The target is a DUF433 domain-containing protein.

Target sequence: MKIQVKHPYITVKQGICGGRPVVKGTRIPVWAIIGYYKKLNYPIEEILKQLPELSPAQIYDAFSFYYDHQKEIEEEIELNSDEGHWKKQPLRDEN

Starting nanobody, numbered sequentially like the target: QVQLQESGGGLVQPGGSLRLSCAASGTTVIILYMGWYRQAPGKERELVASISVEGKTKYAESVEGRFTISRDNVKNTLYLQMNSLKPEDTAMYYCYDYAQDSWGQGTQVTVSS

Backbone model:
């Protein structure tokens, strides 16, 4: 039996989503998956329907990663919300 | 990979209207994390309109009251209705996928008399 790493379906790669945790082999960040749960109150079964290219193992591993890194992922959700993106905008010179 | 294709741009007179569309396709589509940006020549790309995961809309001050963002989760399409267009709205308009950090190729909007 092989010793498993904690989150075998989650990885960090430079150049993909700014180095944030993503589902291995995809560009789907953990924060986006958890956003369905936190913002829309979707149960995991509904999230699987919304992201049919992801296996249950990938989705559950994203949630496992989230529970090991809750503060960090929740901060990513907020930074990548529309409010976060609006904060990055320079002020318009317009009235 | 997600693929974003904008359409609906063109040449219009001041006061005119255009409806931009952004069709999202690919192996995984997350339409809930998208917004509209624009870039005029010689200027930085700027966020024009966003729609939150919950459906709350927000606009740059320069377009508020004239532009309306919406999405169709069945068609995986993001829209920007642009009314009362002004010459200063002339720009390349892009949709952007925040989740996958992916830009569309853009559609040109030109407002001139």
């Amino acid at each position: 039996m092989k010793i498993q790493v904690k989150h075998p379906y989650i990885t960090v790669k430079q150049g993909i989503c700014g180095g944030r945790p993503v589902v291995k082999g995809t560009r789907i960040p953990v924060w986006a998956i958890i956003g369905y749960y936190k913002k829309l109150n979707y149960p995991i079964e509904e999230i699987l329907k919304q992201l049919p290219e992801l296996s249950p193992a990938q989705i559950y591993d994203a949630f496992s990663f989230y529970y090991d890194h809750q503060k960090e992922i929740e901060e990513e959700i907020e930074l990548n919300s529309d409010e976060g993106h609006w904060k990055k905008q320079p002020l318009r010179d317009e009235n | 990979q997600v693929q974003l294709q904008e359409s609906g741009g063109g040449l219009v007179q001041p006061g005119g209207s255009l409806r931009l569309s952004c069709a999202a396709s690919g192996t995984t589509v997350i339409i809930l994390y998208m917004g509209w940006y624009r870039q005029a020549p010689g200027k930085e790309r700027e966020l024009v309109a966003s729609i939150s995961v919950e459906g709350k809309t927000k606009y740059a001050e320069s377009v508020e009251g004239r532009f309306t963002i919406s999405r169709d989760n069945v068609k995986n399409t993001l829209y920007l209705q642009m009314n009362s267009l002004k010459p200063e709205d002339t720009a390349m308009y892009y949709c952007y996928d925040y989740a996958q950090d992916s830009w569309g190729q853009g559609t040109q909007v030109t407002v001139s008399s």

All structures and changes in binding described here are computed, not measured.

Suppose someone claims that E54D/Q100F would impair the nanobody's recognition of the target. True? True: the prediction is far worse, with no reliable bound arrangement. In the starting design, binder Glu54 in CDR2 rests against target Lys39, while Gln100 in CDR3 lies against target Arg27 and hydrogen-bonds to it through its backbone. A shorter acid may lose reach and a rigid ring may fit poorly, but their effects cannot be separated.

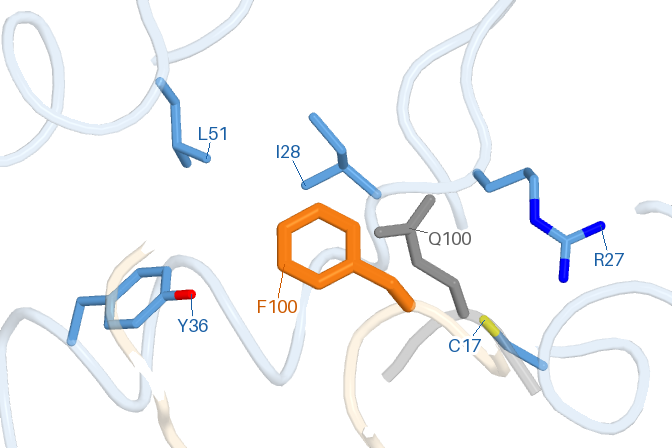
Q100F near target Arg27 and Ile28, with the old side chain gray, the new one orange and target residues blue. Here and below, any dashes link polar atoms that lie close in one sampled model; the discussion ignores those that don't recur across predictions.

Would you classify T28H as affinity-enhancing, affinity-reducing or neutral? Affinity-enhancing, by prediction. Binder Thr28 in CDR1 touches target Ile28 and hydrogen-bonds to Glu53. Histidine keeps both partners, now bonding to Glu53 through its backbone, and also reaches target Thr26. Its broader, polar ring probably covers this partly polar patch more fully. This candidate becomes the current lead.

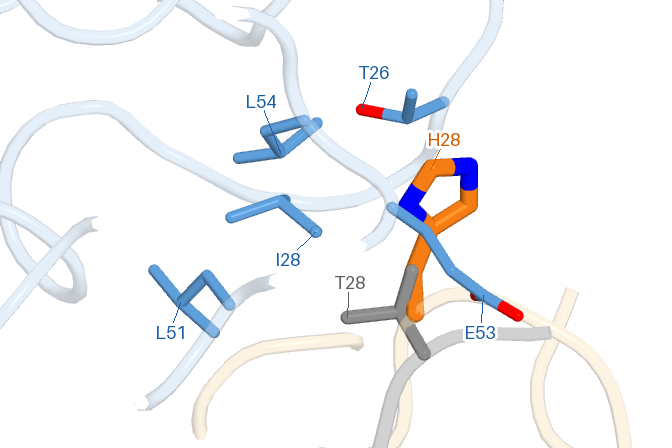
T28H beside target Thr26, Ile28 and Glu53.

What happens to affinity when S50Y is introduced? Predicted affinity falls. Binder Ser50 in CDR2 hydrogen-bonds to target Asp82 and Trp86. Tyrosine still touches Trp86, but trades those bonds for contact with Ser81 and a bond to the Asn80 backbone. Binder Leu47 and Ala60 also lose contacts, suggesting that the bulky ring pushes the neighboring framework away. Serine stays.

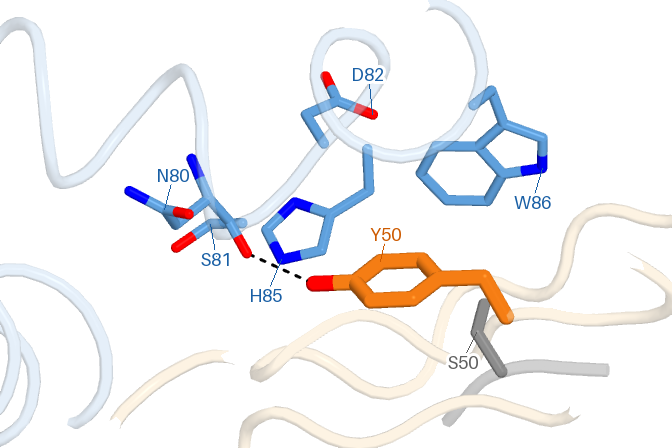
S50Y among target Asn80, Ser81, Asp82 and Trp86.

How is binding affected by S50A? Very negatively, in the model. Without the hydroxyl, binder position 50 has no lasting contact with the target. The nanobody shifts, and although it picks up contacts elsewhere, its Leu47 leaves target His85 and Gln89. Taken with the tyrosine result, this suggests that the site needs both small size and a hydrogen-bonding group.

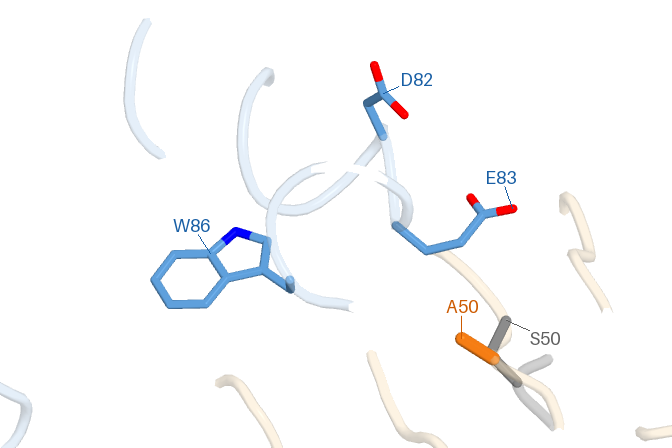
S50A near target Asp82 and Trp86.

Does G26T/V53E bind less well than the current lead? Yes, it is expected to bind much less well, and no dependable complex emerges. In the lead, binder Gly26 in CDR1 only grazes target Glu53, while Val53 in CDR2 sits against target Lys39 and Leu40. Threonine could restrict the loop, or glutamate could put a charge where a nonpolar surface fits better. Neither change is kept.

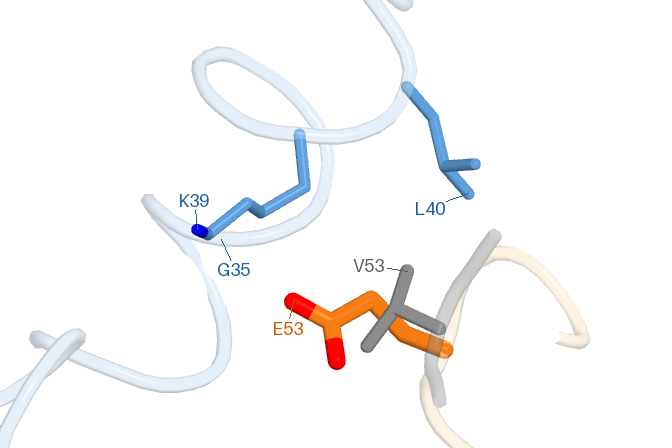
V53E, laid onto the earlier design's pose, near target Lys39 and Leu40.

Is it true that Y33H/D101E would impair recognition? Not true; predicted recognition improves. Binder Tyr33 in CDR1 lies against target Trp31 and Ala32, bonding to the Ala32 backbone. Histidine instead meets Asn80, His85 and Lys88, with hydrogen bonds to Asn80 and the His85 backbone. In CDR3, Asp101 has a backbone bond to target Arg27, whereas the longer glutamate touches Cys17 and Leu91 and bonds to the Gly18 backbone.

The whole nanobody resettles. Its Leu32 gains target Ala32, its Tyr37 gains Pro90 and its Ser50 bonds to His85, while its Leu47 gives up His85 and Gln89. The new polar partnerships may explain the gain, though neither change can claim it alone. Both are carried forward in the current lead.

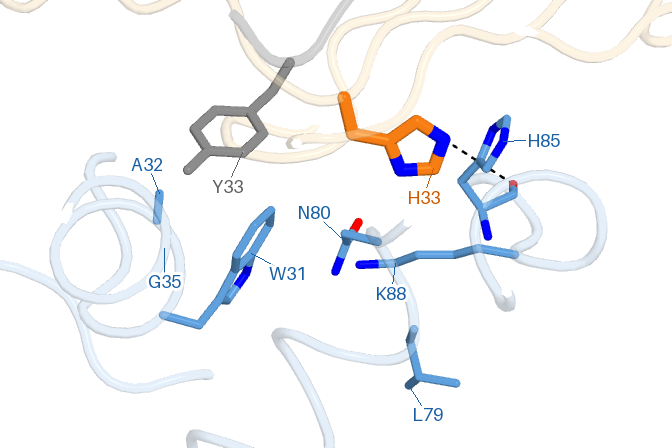
Y33H among target Trp31, Ala32, Asn80, His85 and Lys88.

Is K56H/Y96H affinity-enhancing, affinity-reducing or neutral? The model makes it affinity-reducing. At binder position 56 in CDR2, histidine gains a hydrogen bond to target Asp82 but loses the bond that lysine's backbone makes to His85. At position 96 in CDR3, histidine still touches target Pro90 but lacks tyrosine's bond to the Leu91 backbone. Binder Glu101 also swaps its bond from Gly18 to Leu91. The new bonds apparently fail to repay the losses, and the pair is dropped.

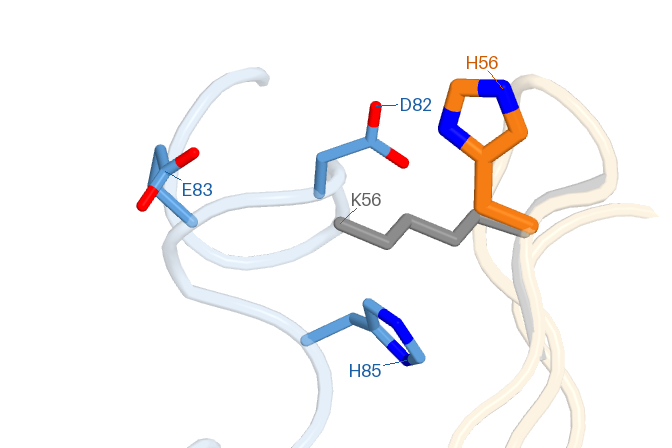
K56H near target Asp82 and His85.

What becomes of affinity with E54G/K56P? It is computed to fall sharply. In the current lead, binder Glu54 forms a salt bridge with target Lys39 and bonds to the Asp82 backbone, despite lying near that residue's negative charge. Glycine scarcely reaches Lys39. Proline at 56 loses lysine's contacts with target Asp82 and His85, and binder His33 loosens too. Removing a side chain and constraining the backbone together probably undoes this loop's grip.

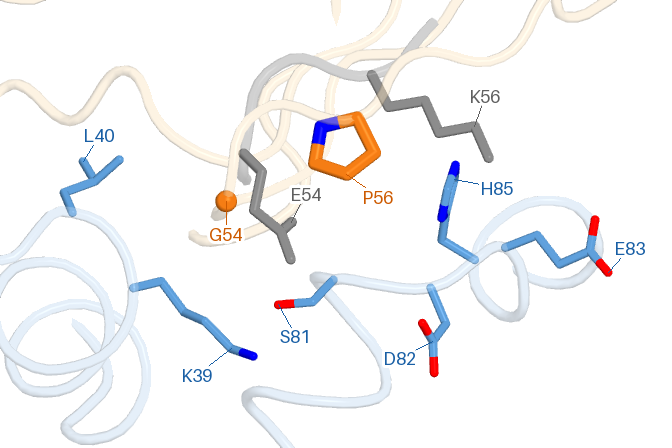
E54G/K56P near target Lys39, Ser81, Asp82 and His85.

How does Y96I affect binding? Negatively, according to the prediction. Binder Tyr96 rests on target Pro90 and hydrogen-bonds to the Leu91 backbone. Isoleucine only touches Leu91, and binder Tyr37 loses Pro90 as well. Aromatic rings pack well on proline, but the earlier histidine also lacked the backbone bond, so tyrosine's advantage may be a ring combined with a far-reaching hydroxyl.

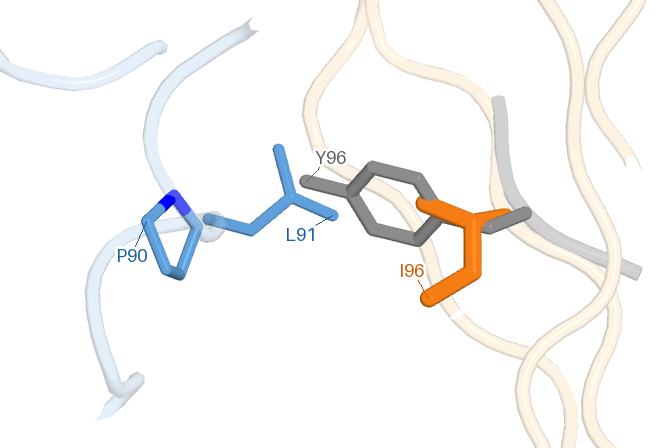
Y96I beside target Pro90 and Leu91.

Does A99Q bind less well than the current lead? Yes, far less well in the calculation, which finds no trustworthy placement for it. Binder Ala99 in CDR3 sets its methyl group against target Pro29 and Trp31. Glutamine is both longer and more polar, and either property could be unwelcome against those rings.

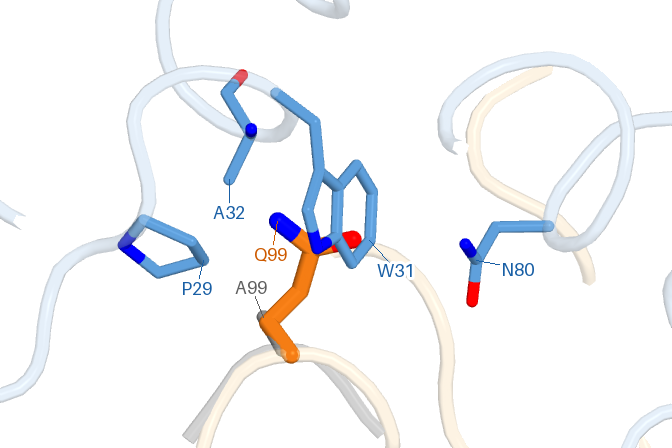
A99Q, laid onto the earlier design's pose, near target Pro29 and Trp31.

V29I/Y98D would impair recognition: true or false? True; predicted recognition suffers badly, and the model cannot settle on a complex. In the lead, binder Val29 in CDR1 just brushes target Leu51, and Tyr98 in CDR3 lies along target Lys88. An acid near lysine might sound attractive, but aspartate gives up the ring's reach and surface. The larger isoleucine could also disturb CDR1, so the cause remains open.

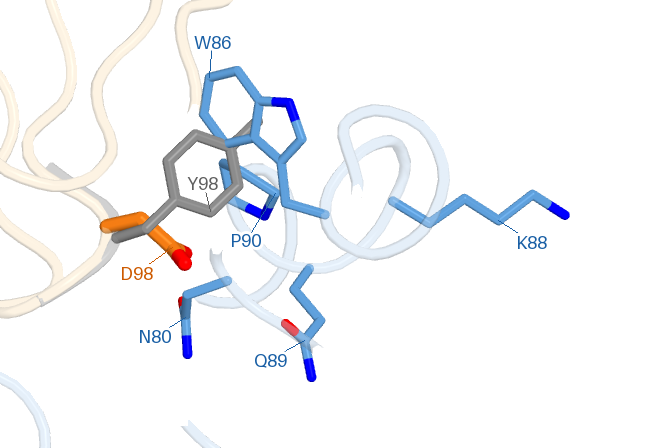
Y98D near target Trp86, Lys88 and Pro90.

Where does A99L belong: affinity-enhancing, affinity-reducing or neutral? It is predicted to be strongly affinity-reducing, with no credible docking. Leucine preserves the nonpolar character that binder Ala99 presents to target Pro29 and Trp31, yet fares as glutamine does. Size is therefore the likelier problem, with room for little more than a methyl group.

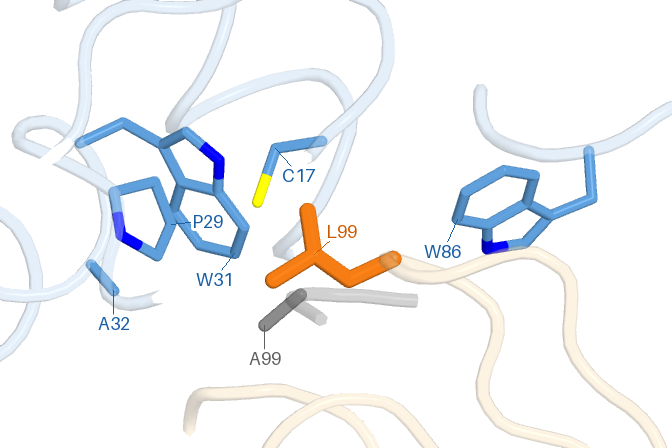
A99L near target Pro29 and Trp31.

What happens to affinity when Q100W enters the binder? Modelled affinity drops steeply, and the bound position becomes uncertain. Binder Gln100 lies against target Arg27 and bonds to it through its backbone. Tryptophan can stack on arginine in principle, but its bulk may displace that backbone here. This fits the earlier candidate carrying Phe100, although that one also changes position 54.

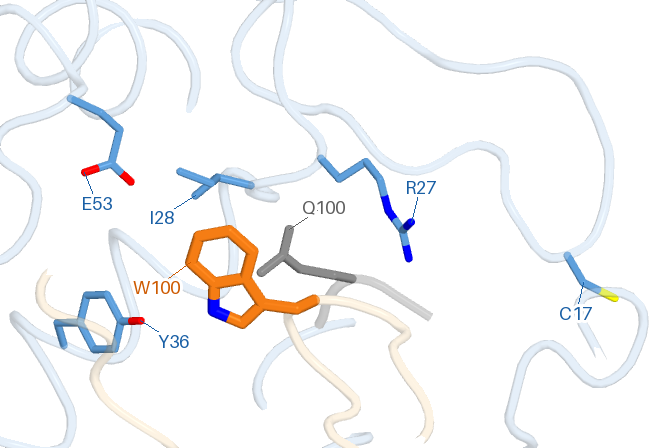
Q100W near target Cys17, Arg27 and Ile28.

How does binding respond to S52L? Very negatively, the model says. Binder Ser52 in CDR2 nestles against target Ser81 and His85 and hydrogen-bonds to Asp82. Leucine touches Ser81 and Asp82 but cannot make that bond, and it loses His85. Binder His33 also loses its bond to the His85 backbone and its contact with Lys88. A large, oily side chain seems to pry open this polar cluster.

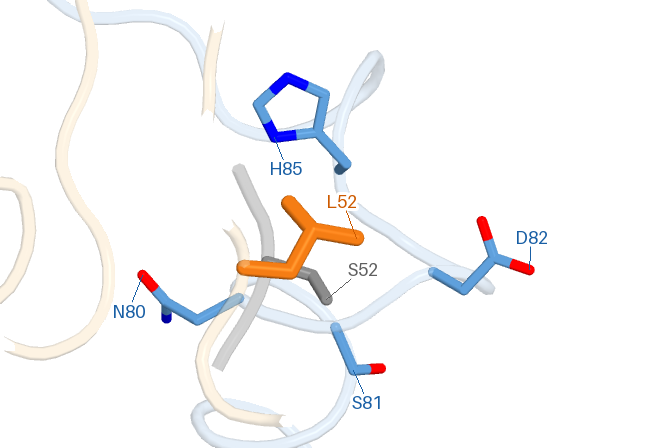
S52L among target Ser81, Asp82 and His85.

Is L32N/Y59L a weaker binder than the current lead? Yes, it is predicted to be much weaker, without a convincing bound structure. Binder Leu32 in CDR1 covers target Ala32 and Tyr36, a largely nonpolar helix surface that asparagine probably suits poorly. Binder Tyr59 in CDR2 hardly meets target Trp86, but it could support the nanobody's own fold, so either change may be responsible.

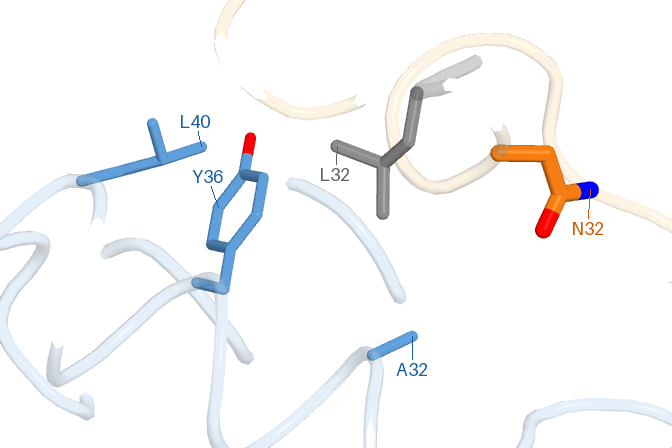
L32N near target Ala32 and Tyr36.

Would it be true to say that L32F/E54V impairs recognition? True; the predicted loss is large, and no well-defined complex forms. Phenylalanine keeps binder position 32 nonpolar but may crowd target Ala32 and Tyr36. Valine at binder position 54 cannot form glutamate's salt bridge with target Lys39 or its bond to the Asp82 backbone. Neither position is ever changed alone, so both explanations remain tentative.

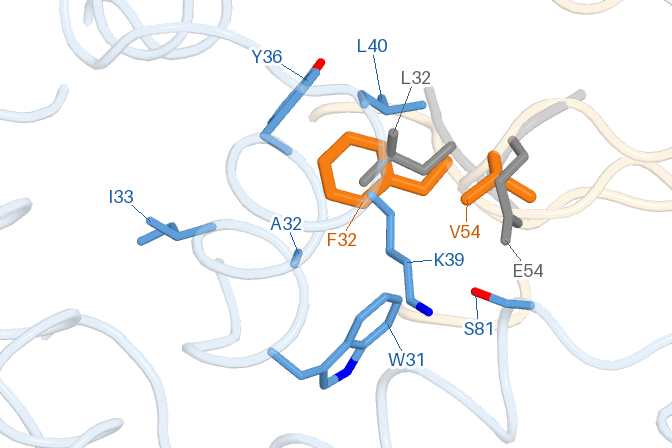
L32F/E54V near target Ala32, Tyr36, Lys39 and Ser81.

The best design overall carries T28H/Y33H/D101E. It is predicted to bind far better than the starting nanobody, and its interface is modelled with confidence.

Final sequence: QVQLQESGGGLVQPGGSLRLSCAASGTHVIILHMGWYRQAPGKERELVASISVEGKTKYAESVEGRFTISRDNVKNTLYLQMNSLKPEDTAMYYCYDYAQESWGQGTQVTVSS

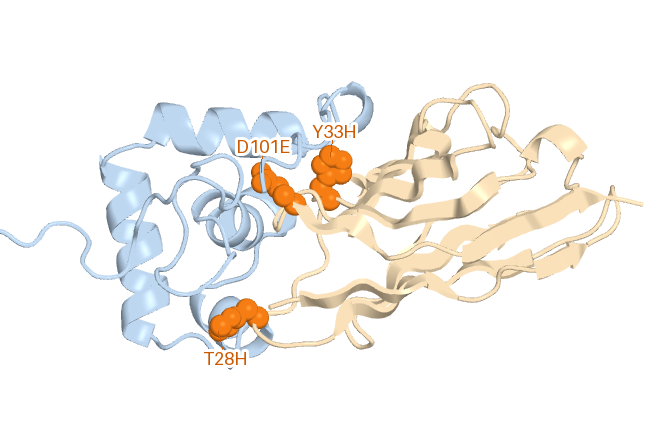
The final complex, with the target pale blue, the binder pale orange and side chains that differ from the start as orange spheres.

Against this target, the predictions favor close fit and well-placed hydrogen bonds. The target stretch from Asn80 to Trp86 suits small hydroxyl-bearing serines at binder positions 50 and 52. Histidine at binder 28 suits target Thr26, Ile28 and Glu53, alanine at 99 fits against Pro29 and Trp31, and glutamine at 100 lies along Arg27. Tyrosine at 96 serves both target Pro90 and the Leu91 backbone.

His33 and Glu101 are favored as a pair, reaching the target's Asn80 and His85 and its Gly18 backbone, respectively. With less certainty, since they are only changed in combination, the predictions also favor keeping binder Leu32 on the target's helix, Val53 and Glu54 at Lys39, Lys56 beside Asp82 and Tyr98 against Lys88.

They argue against larger side chains at binder positions 50, 52 and 99, a bulky aromatic at 100, and the loss of the hydroxyl at 50, 52 or 96.